# An antibody Fv against a glutathione S-transferase domain protein

The target is a glutathione S-transferase domain protein from Alphaproteobacteria.

Target sequence: MTPAYKILTVSEWAVAEAAGLYEGSDVDRADGFIHLSTDAQLHETARKHYAGRDDLMILTLDADHPPLKALIRWEPSRGGALFPHIYGDLRTEWVMAARPASVDADGRLRIDP

Starting Fv, with VH and VL each numbered sequentially: VH: EVQLQESGPSLVKPSQTLSLTCSVTGDSITGHSMSWIRKFPGNKLEYMGYILKVGLTVYHPSLKSRISITRDTSKNQHYLQLSSVTTEDTATYYCANGPYGYWGEGTLVTVSA VL: DIVLTQSPATLSVTPGDSVSLSCRASQSLERRLHWYQQKSHESPRLLIKYANKLDSGIPSRFSGSGSGTDFTLSINSVETEDFGMYFCQQMYDTDFTFGGGTKLEIK

A model of the two together, with the target as the first chain:
Amino acid sequence: MTPAYKILTVSEWAVAEAAGLYEGSDVDRADGFIHLSTDAQLHETARKHYAGRDDLMILTLDADHPPLKALIRWEPSRGGALFPHIYGDLRTEWVMAARPASVDADGRLRIDP
Amino acid sequence: EVQLQESGPSLVKPSQTLSLTCSVTGDSITGHSMSWIRKFPGNKLEYMGYILKVGLTVYHPSLKSRISITRDTSKNQHYLQLSSVTTEDTATYYCANGPYGYWGEGTLVTVSA
Amino acid sequence: DIVLTQSPATLSVTPGDSVSLSCRASQSLERRLHWYQQKSHESPRLLIKYANKLDSGIPSRFSGSGSGTDFTLSINSVETEDFGMYFCQQMYDTDFTFGGGTKLEIK
């Protein structure tokens, strides 16, 4: 099991739940893949992009799950580190956990249990 | 396939708590977010709030102090409570599966002395 | 505090006319705007998702356009079954706000 994470808004997740799949954020769709974070990358992603948001969800995925693994590429992002990217839609049945989250004005991530 | 049926009183007195039930058949409520919406006389719609699959509730800010959305997954029902009602709460109340899924038939609730 | 303003409030037409209904948002929604129809004595029905994606089973005479703050629902050659209320709804923030509606009625 290799955990990977997606930060999205509560409104995005509400829609994805209804559809059974998540097509990605506007940035994801523009880039052509869904951006994920590893454990080591999650806090910096939250700080850089989501500071001051209290309407977030964190999805936990298993990057080794065979249907998901087949769509994942590990690619360099800003800063040169390899990030997991999903080339395709994220099916909600692949989500192991969906937890409410917030990022304070200082960029500190809090995930509800 | 999924059927939604609102039930509860059709007449409520001012200052009382309005309590409505949404009974769901054809699917489990844990597989969907569930919503409450109301339509006022004069054809105005208000999205009152919703409960996500994980149990997170989101309420319209104007209702936050008076509203509660809960569910009982063993009965496949979800519930609306609206406290301290006034005649301005007279409306047809709908439950819906998902943020823009199928809506129930609605139930008219009149708040009158 | 997203506000959706629909215009006109009432639109009187003869079957066969083509019409456009406006929804204006107080801030950019990108494309996160949906359209609903509600006929008399029925529950609202989803017509269009994400500004321009027709929902399954909706006739092709319905179409949507726009992004940002200005959105349009078009009905090409109105049929007698189309009369009723039309609402826009935003899903950009968590409030899922509706517009005030446009009544499409027979002239």
């Amino acid at each position: 099991m290799t955990p990977a994470y997606k930060i999205l808004t509560v409104s995005e997740w509400a829609v994805a739940e209804a559809a059974g799949l998540y097509e990605g954020s506007d940035v994801d769709r523009a880039d052509g893949f869904i951006h994920l974070s590893t454990d080591a990358q999650l806090h910096e992603t939250a700080r850089k992009h989501y500071a001051g948001r209290d309407d977030l969800m964190i999805l936990t995925l298993d990057a080794d799950h065979p249907p998901l693994k087949a769509l994942i590429r590990w690619e360099p992002s800003r800063g040169g580190a390899l990030f997991p990217h999903i080339y395709g839609d994220l099916r909600t049945e692949w989500v192991m956990a969906a937890r409410p989250a917030s990022v304070d004005a200082d960029g500190r991530l809090r995930i509800d249990p | 396939e999924v059927q939604l049926q609102e039930s509860g009183p059709s007449l409520v007195k001012p200052s009382q708590t309005l309590s409505l039930t949404c009974s769901v058949t054809g699917d489990s409520i844990t597989g969907h977010s569930m919503s409450w919406i109301r339509k006022f006389p004069g054809n105005k719609l208000e999205y009152m709030g919703y409960i996500l699959k994980v149990g997170l509730t989101v309420y319209h800010p104007s209702l936050k102090s008076r509203i509660s959305i809960t569910r009982d997954t063993s009965k496949n029902q979800h519930y609306l409570q609206l406290s301290s009602v006034t005649t301005e709460d007279t409306a047809t109340y709908y439950c819906a599966n998902g943020p823009y899924g199928y809506w129930g038939e609605g139930t008219l609730v009149t708040v009158s002395a | 505090d997203i506000v959706l303003t629909q215009s006109p409030a009432t639109l009187s037409v003869t079957p066969g006319d083509s019409v456009s209904l406006s929804c204006r948002a107080s801030q950019s929604l990108e494309r996160r705007l949906h359209w609903y129809q509600q006929k008399s004595h029925e529950s609202p029905r989803l017509l269009i998702k994400y500004a321009n994606k027709l929902d399954s089973g909706i006739p092709s005479r319905f179409s949507g356009s726009g992004s940002g703050t200005d959105f349009t629902l078009s009905i090409n050659s109105v049929e007698t079954e189309d009369f009723g209320m039309y609402f826009c709804q935003q899903m950009y923030d968590t409030d899922f706000t509706f517009g005030g509606g446009t009544k499409l009625e027979i002239k």

All structures here are predicted, and each verdict on binding comes from scoring a modelled interface, not from measurement.

## VH CDR-H1 and CDR-H2

The first variant combines VH S33N with VH L56Y and is predicted to bind about as well as its parent, the starting design. VH Ser33 only grazes target Glu17, whereas asparagine forms a hydrogen bond to the backbone of target Ala14. In CDR-H2, tyrosine lies against target Val10 and Pro100, just as VH Leu56 does. The larger ring appears to fit, but the pairing hides any separate effects, and neither change is kept.

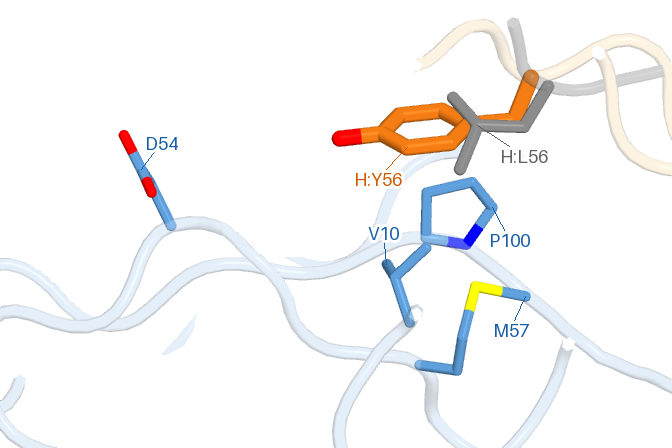
VH L56Y beside target Val10, Asp54, Met57 and Pro100, with the old side chain gray, the new one orange and target residues blue. Each close-up shows one of several predicted models, with close polar atoms joined by dashes; the text counts only contacts that most of the models share.

VH H32Y, in CDR-H1, is predicted to be harmless but brings no gain. Neither histidine nor tyrosine makes lasting contact with the target, which probably explains the indifference. The parent stands.

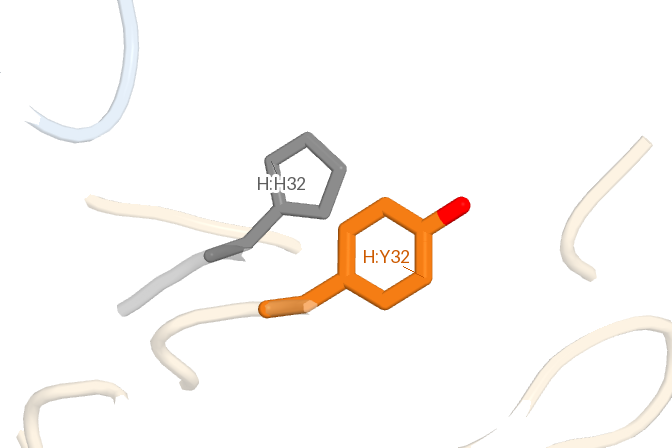
VH H32Y, with no target residue near enough to be drawn.

With VH L56G, binding is predicted to weaken greatly. The parent's leucine covers target Val10 and Pro100, while the glycine variant cannot be placed reliably on the target. Glycine removes the side chain and loosens the backbone, so the likely lesson is that this nonpolar patch needs something to cover it. Leucine stays.

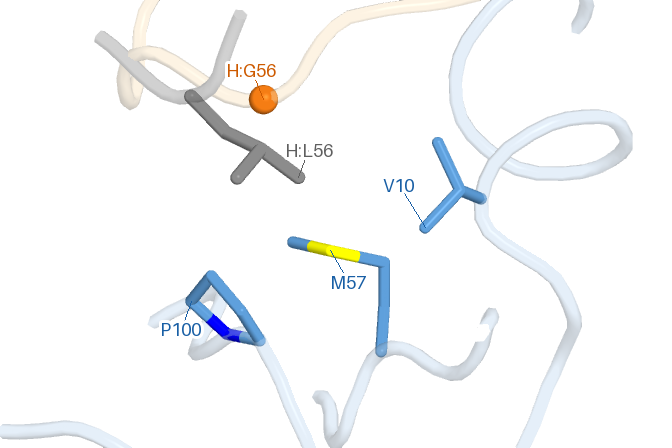
VH L56G with target Val10, Met57 and Pro100.

## VL CDR-L1 and VH CDR-H3

The VL R32G variant is inferior by the score and is set aside. VL Arg32 forms a salt bridge with target Glu12, although it also sits near the like charge of target Arg29. With glycine, no dependable binding pose emerges, suggesting that the arginine contributes more than the repulsion costs.

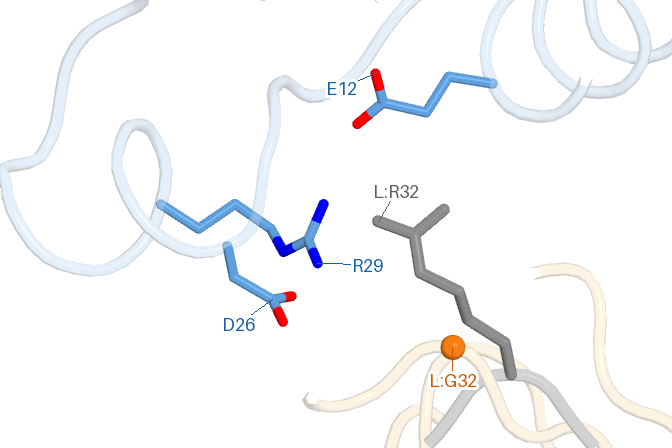
VL R32G with target Glu12, Asp26 and Arg29.

VH G98T is expected to help, and this variant becomes the parent. The glycine in CDR-H3 has no consistent contact, whereas threonine hydrogen-bonds to the backbone of target Ala18. A small hydroxyl-bearing residue suits such a spot, since alanine offers polar partners only through its main chain.

The whole pose also moves. VH Ser33 settles against target Glu17, VL Tyr50 meets target Ala19, and VL Arg32 switches its salt bridge from target Glu12 to Glu23. VH Leu56 leaves target Val10, and VL Glu30 draws away from the like charge of target Asp26. The benefit may therefore owe as much to the rearrangement as to the new bond.

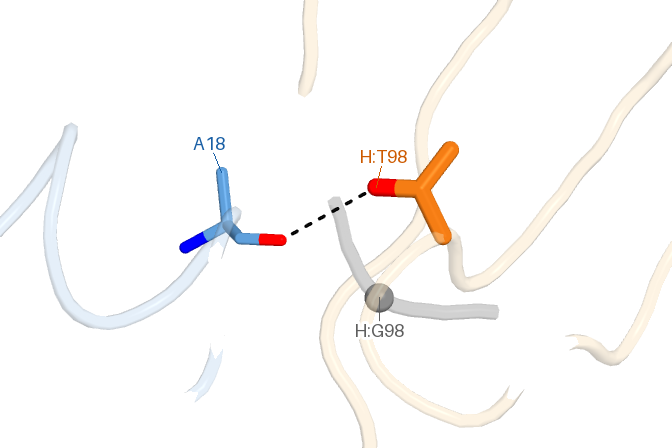
VH G98T near target Ala18, with the old binder superimposed on the new pose.

## The tip of VH CDR-H2

VH V54L is predicted to bind worse, so valine is retained. Leucine rests against target Ala98, which valine only brushes, but contacts disappear elsewhere. VH Ser33 parts from target Glu17, and VL Tyr50 loses both its packing on target Ala19 and its hydrogen bond to the backbone of target Leu21. The longer side chain may prop the Fv away from the target, improving one contact at the expense of the wider fit.

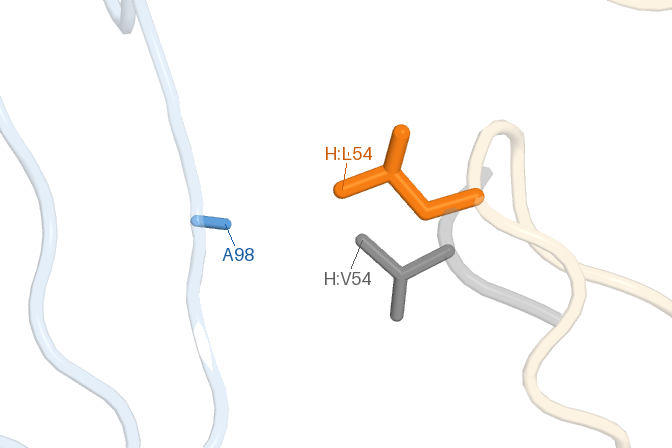
VH V54L next to target Ala98.

## The CDR3 loops and VL CDR-L1

Predicted binding is far weaker for VL F96K, which is dropped. In the parent, this CDR-L3 phenylalanine lies over target Val15 and Ala18, a small hydrophobic face of a helix. The lysine variant finds no convincing pose. Burying a charge there would mean shedding water with no acidic partner in return, a plausible cause of the loss.

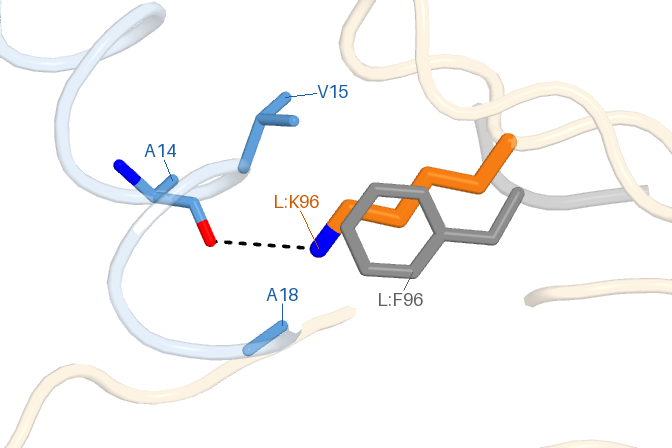
VL F96K with target Ala14, Val15 and Ala18.

Together, VH Y100S and VL F96Y are expected to hurt badly. VH Tyr100 makes only glancing contact with target Glu93, VL Phe96 covers target Val15 and Ala18, and the double variant has no well-defined pose. The added hydroxyl may be unwelcome on the nonpolar patch, or removing the VH ring may unsettle CDR-H3. Blame cannot be divided, and neither change goes forward.

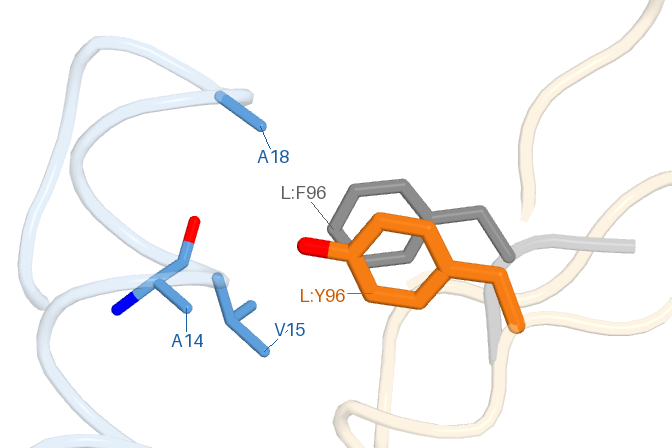
VL F96Y, one change of the pair, with target Ala14, Val15 and Ala18.

VL R32L is predicted to be very harmful. The parent's arginine now pairs with target Glu23, still close to target Arg29, and the leucine variant cannot be docked with any certainty. Since glycine also fares poorly here, nonpolar bulk seems no substitute for a long, positive side chain able to reach a carboxylate. Arginine remains.

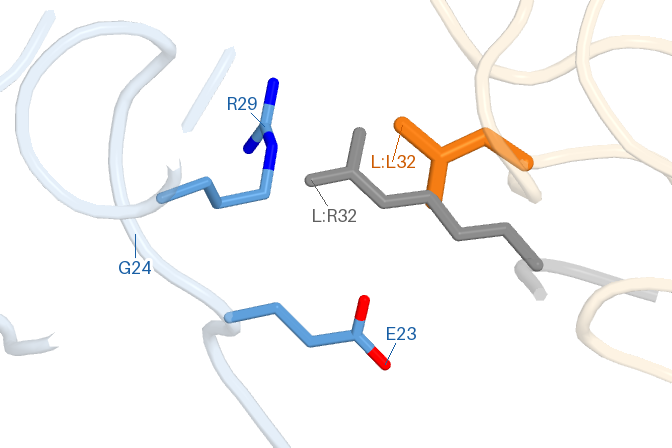
VL R32L with target Glu23, Gly24 and Arg29.

## VH CDR-H2 beside target Val10

The VH L56I variant is superior by the score and takes over as parent. Since the pose shifted, leucine has rested on target Pro100, while isoleucine packs against target Val10 instead. The two residues are isomers, so the gain probably comes from shape, with branching nearer the backbone suiting this surface. Alongside the tyrosine and glycine variants, this suggests a position that needs a substantial hydrophobic side chain and accepts several forms of it.

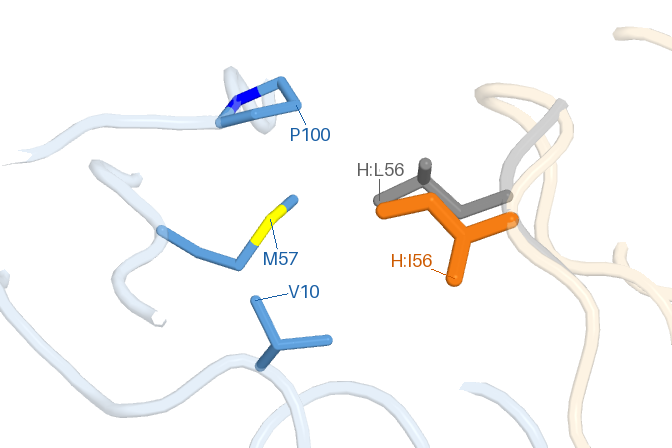
VH L56I with target Val10, Met57 and Pro100.

Nearby, VH V58F is predicted to strengthen binding and is carried forward. Valine hardly reaches target Ala14, but the phenyl ring spans target Val10 and Ala14, which lie about a turn apart on the same helix. VH Tyr50 gives up a hydrogen bond to the backbone of target Ala14, a cost that the broader nonpolar contact apparently outweighs.

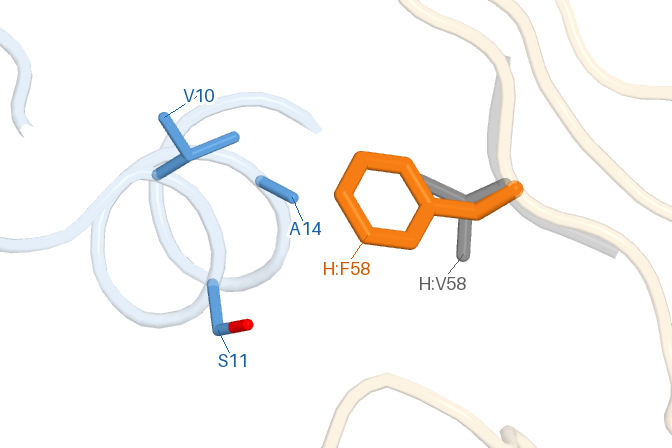
VH V58F with target Val10, Ser11 and Ala14.

## VL CDR-L2

By the score, VL Y50L is far inferior, and the parent is unchanged. The tyrosine packs against target Ala19 and Leu21 and hydrogen-bonds to the Leu21 backbone. Leucine keeps only the packing on Leu21, and the bond from VH Thr98 to target Ala18 also vanishes. The ring and hydroxyl together seem to secure the place where the target helix runs into a loop, with effects that reach the other chain.

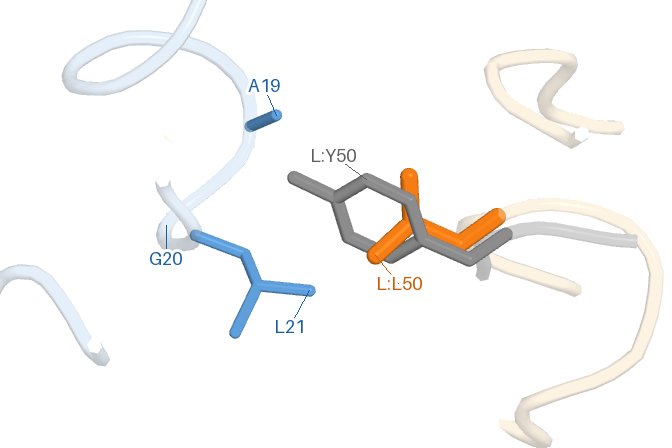
VL Y50L with target Ala19, Gly20 and Leu21.

## VH around target Glu17 and Ala18

A variant pairing VH K53S with VH P99A is predicted to bind better and becomes the parent. VH Lys53 leans on target Glu17 and bonds to it through the backbone. Serine preserves that bond and adds one from its hydroxyl. VH Pro99 simply packs on target Ala18, whereas alanine forms a backbone-to-backbone hydrogen bond with it, presumably using the amide hydrogen that proline lacks.

Elsewhere, VH Val54 closes onto target Met57 and Ala98, and VL Lys53 gains a salt bridge to target Glu23 as VL Arg32 loses its own. VH Tyr50 no longer packs on target Ala14, nor VH Phe58 on target Val10. Both new hydrogen bonds are plausible contributors, but neither change is tested alone.

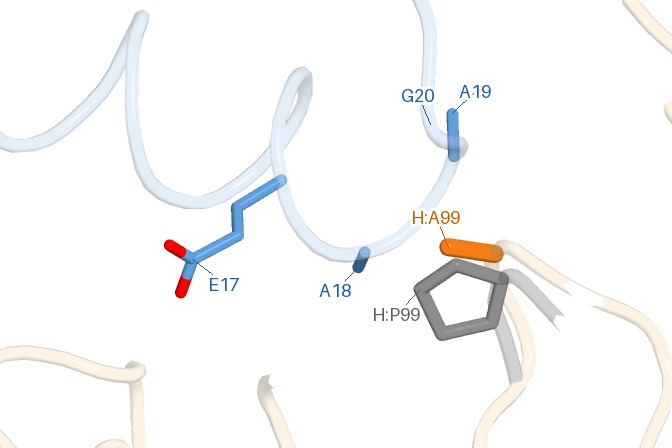
VH P99A, one change of the pair, with target Glu17, Ala18, Ala19 and Gly20.

VH S33A leaves predicted binding essentially unchanged and is not adopted. Alanine sits against target Glu17 as serine does, so the hydroxyl appears dispensable.

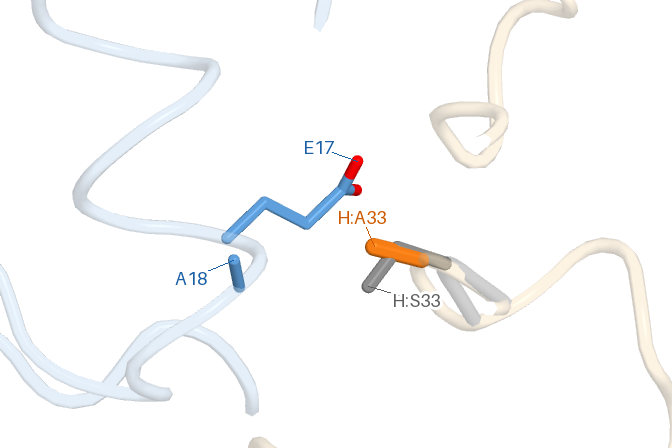
VH S33A with target Glu17 and Ala18.

Tried on this parent, VH H32Y is again level by the score. Neither side chain engages the target steadily, and although VH Leu52 slips off target Glu17, the loss has no evident cost. Histidine is kept.

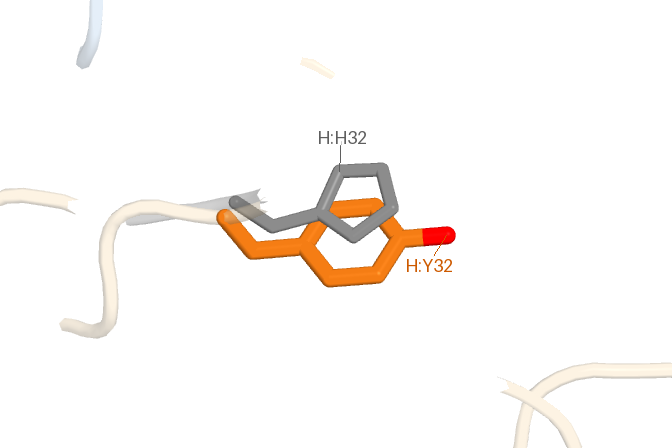
VH H32Y in the later parent, with no target residue within drawing range.

## The whole interface

The best design carries VH K53S, L56I, V58F, G98T and P99A, with VL unaltered. It is predicted to bind far better than the starting Fv, and its interface is modelled with confidence.

Final sequence: VH: EVQLQESGPSLVKPSQTLSLTCSVTGDSITGHSMSWIRKFPGNKLEYMGYILSVGITFYHPSLKSRISITRDTSKNQHYLQLSSVTTEDTATYYCANTAYGYWGEGTLVTVSA VL: DIVLTQSPATLSVTPGDSVSLSCRASQSLERRLHWYQQKSHESPRLLIKYANKLDSGIPSRFSGSGSGTDFTLSINSVETEDFGMYFCQQMYDTDFTFGGGTKLEIK

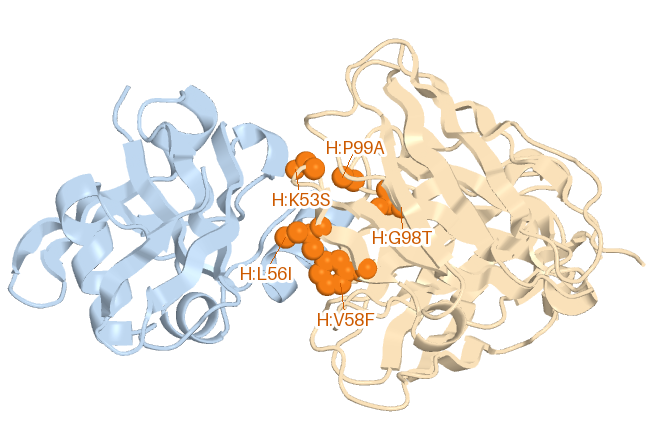
The final complex, with the target pale blue, the Fv pale orange and side chains that differ from the start shown as orange spheres.

The predictions favor a binder that covers the nonpolar face of the target helix from Val10 to Ala19. That means isoleucine at VH 56 against target Val10, an aromatic ring at VH 58 over Ala14, and phenylalanine at VL 96 over Val15 and Ala18. VH 54, facing target Met57 and Ala98, does better with compact valine than with leucine.

Toward the end of that helix, the models favor hydrogen bonds. VH Thr98 reaches the backbone of target Ala18, and VL Tyr50 that of Leu21. VH Ser53 and Ala99, supported only as a pair, engage target Glu17 and Ala18. Arginine is preferred at VL 32, although its salt bridge is absent from the final model, where VL Lys53 pairs with target Glu23 and Asp89.

The changes tried at VH 32 and 33 make little difference. The predictions argue against stripping the side chain from VH 56, putting a charge at VL 96, replacing VL Arg32 with glycine or leucine, and trading VL Tyr50 for a side chain that can only pack.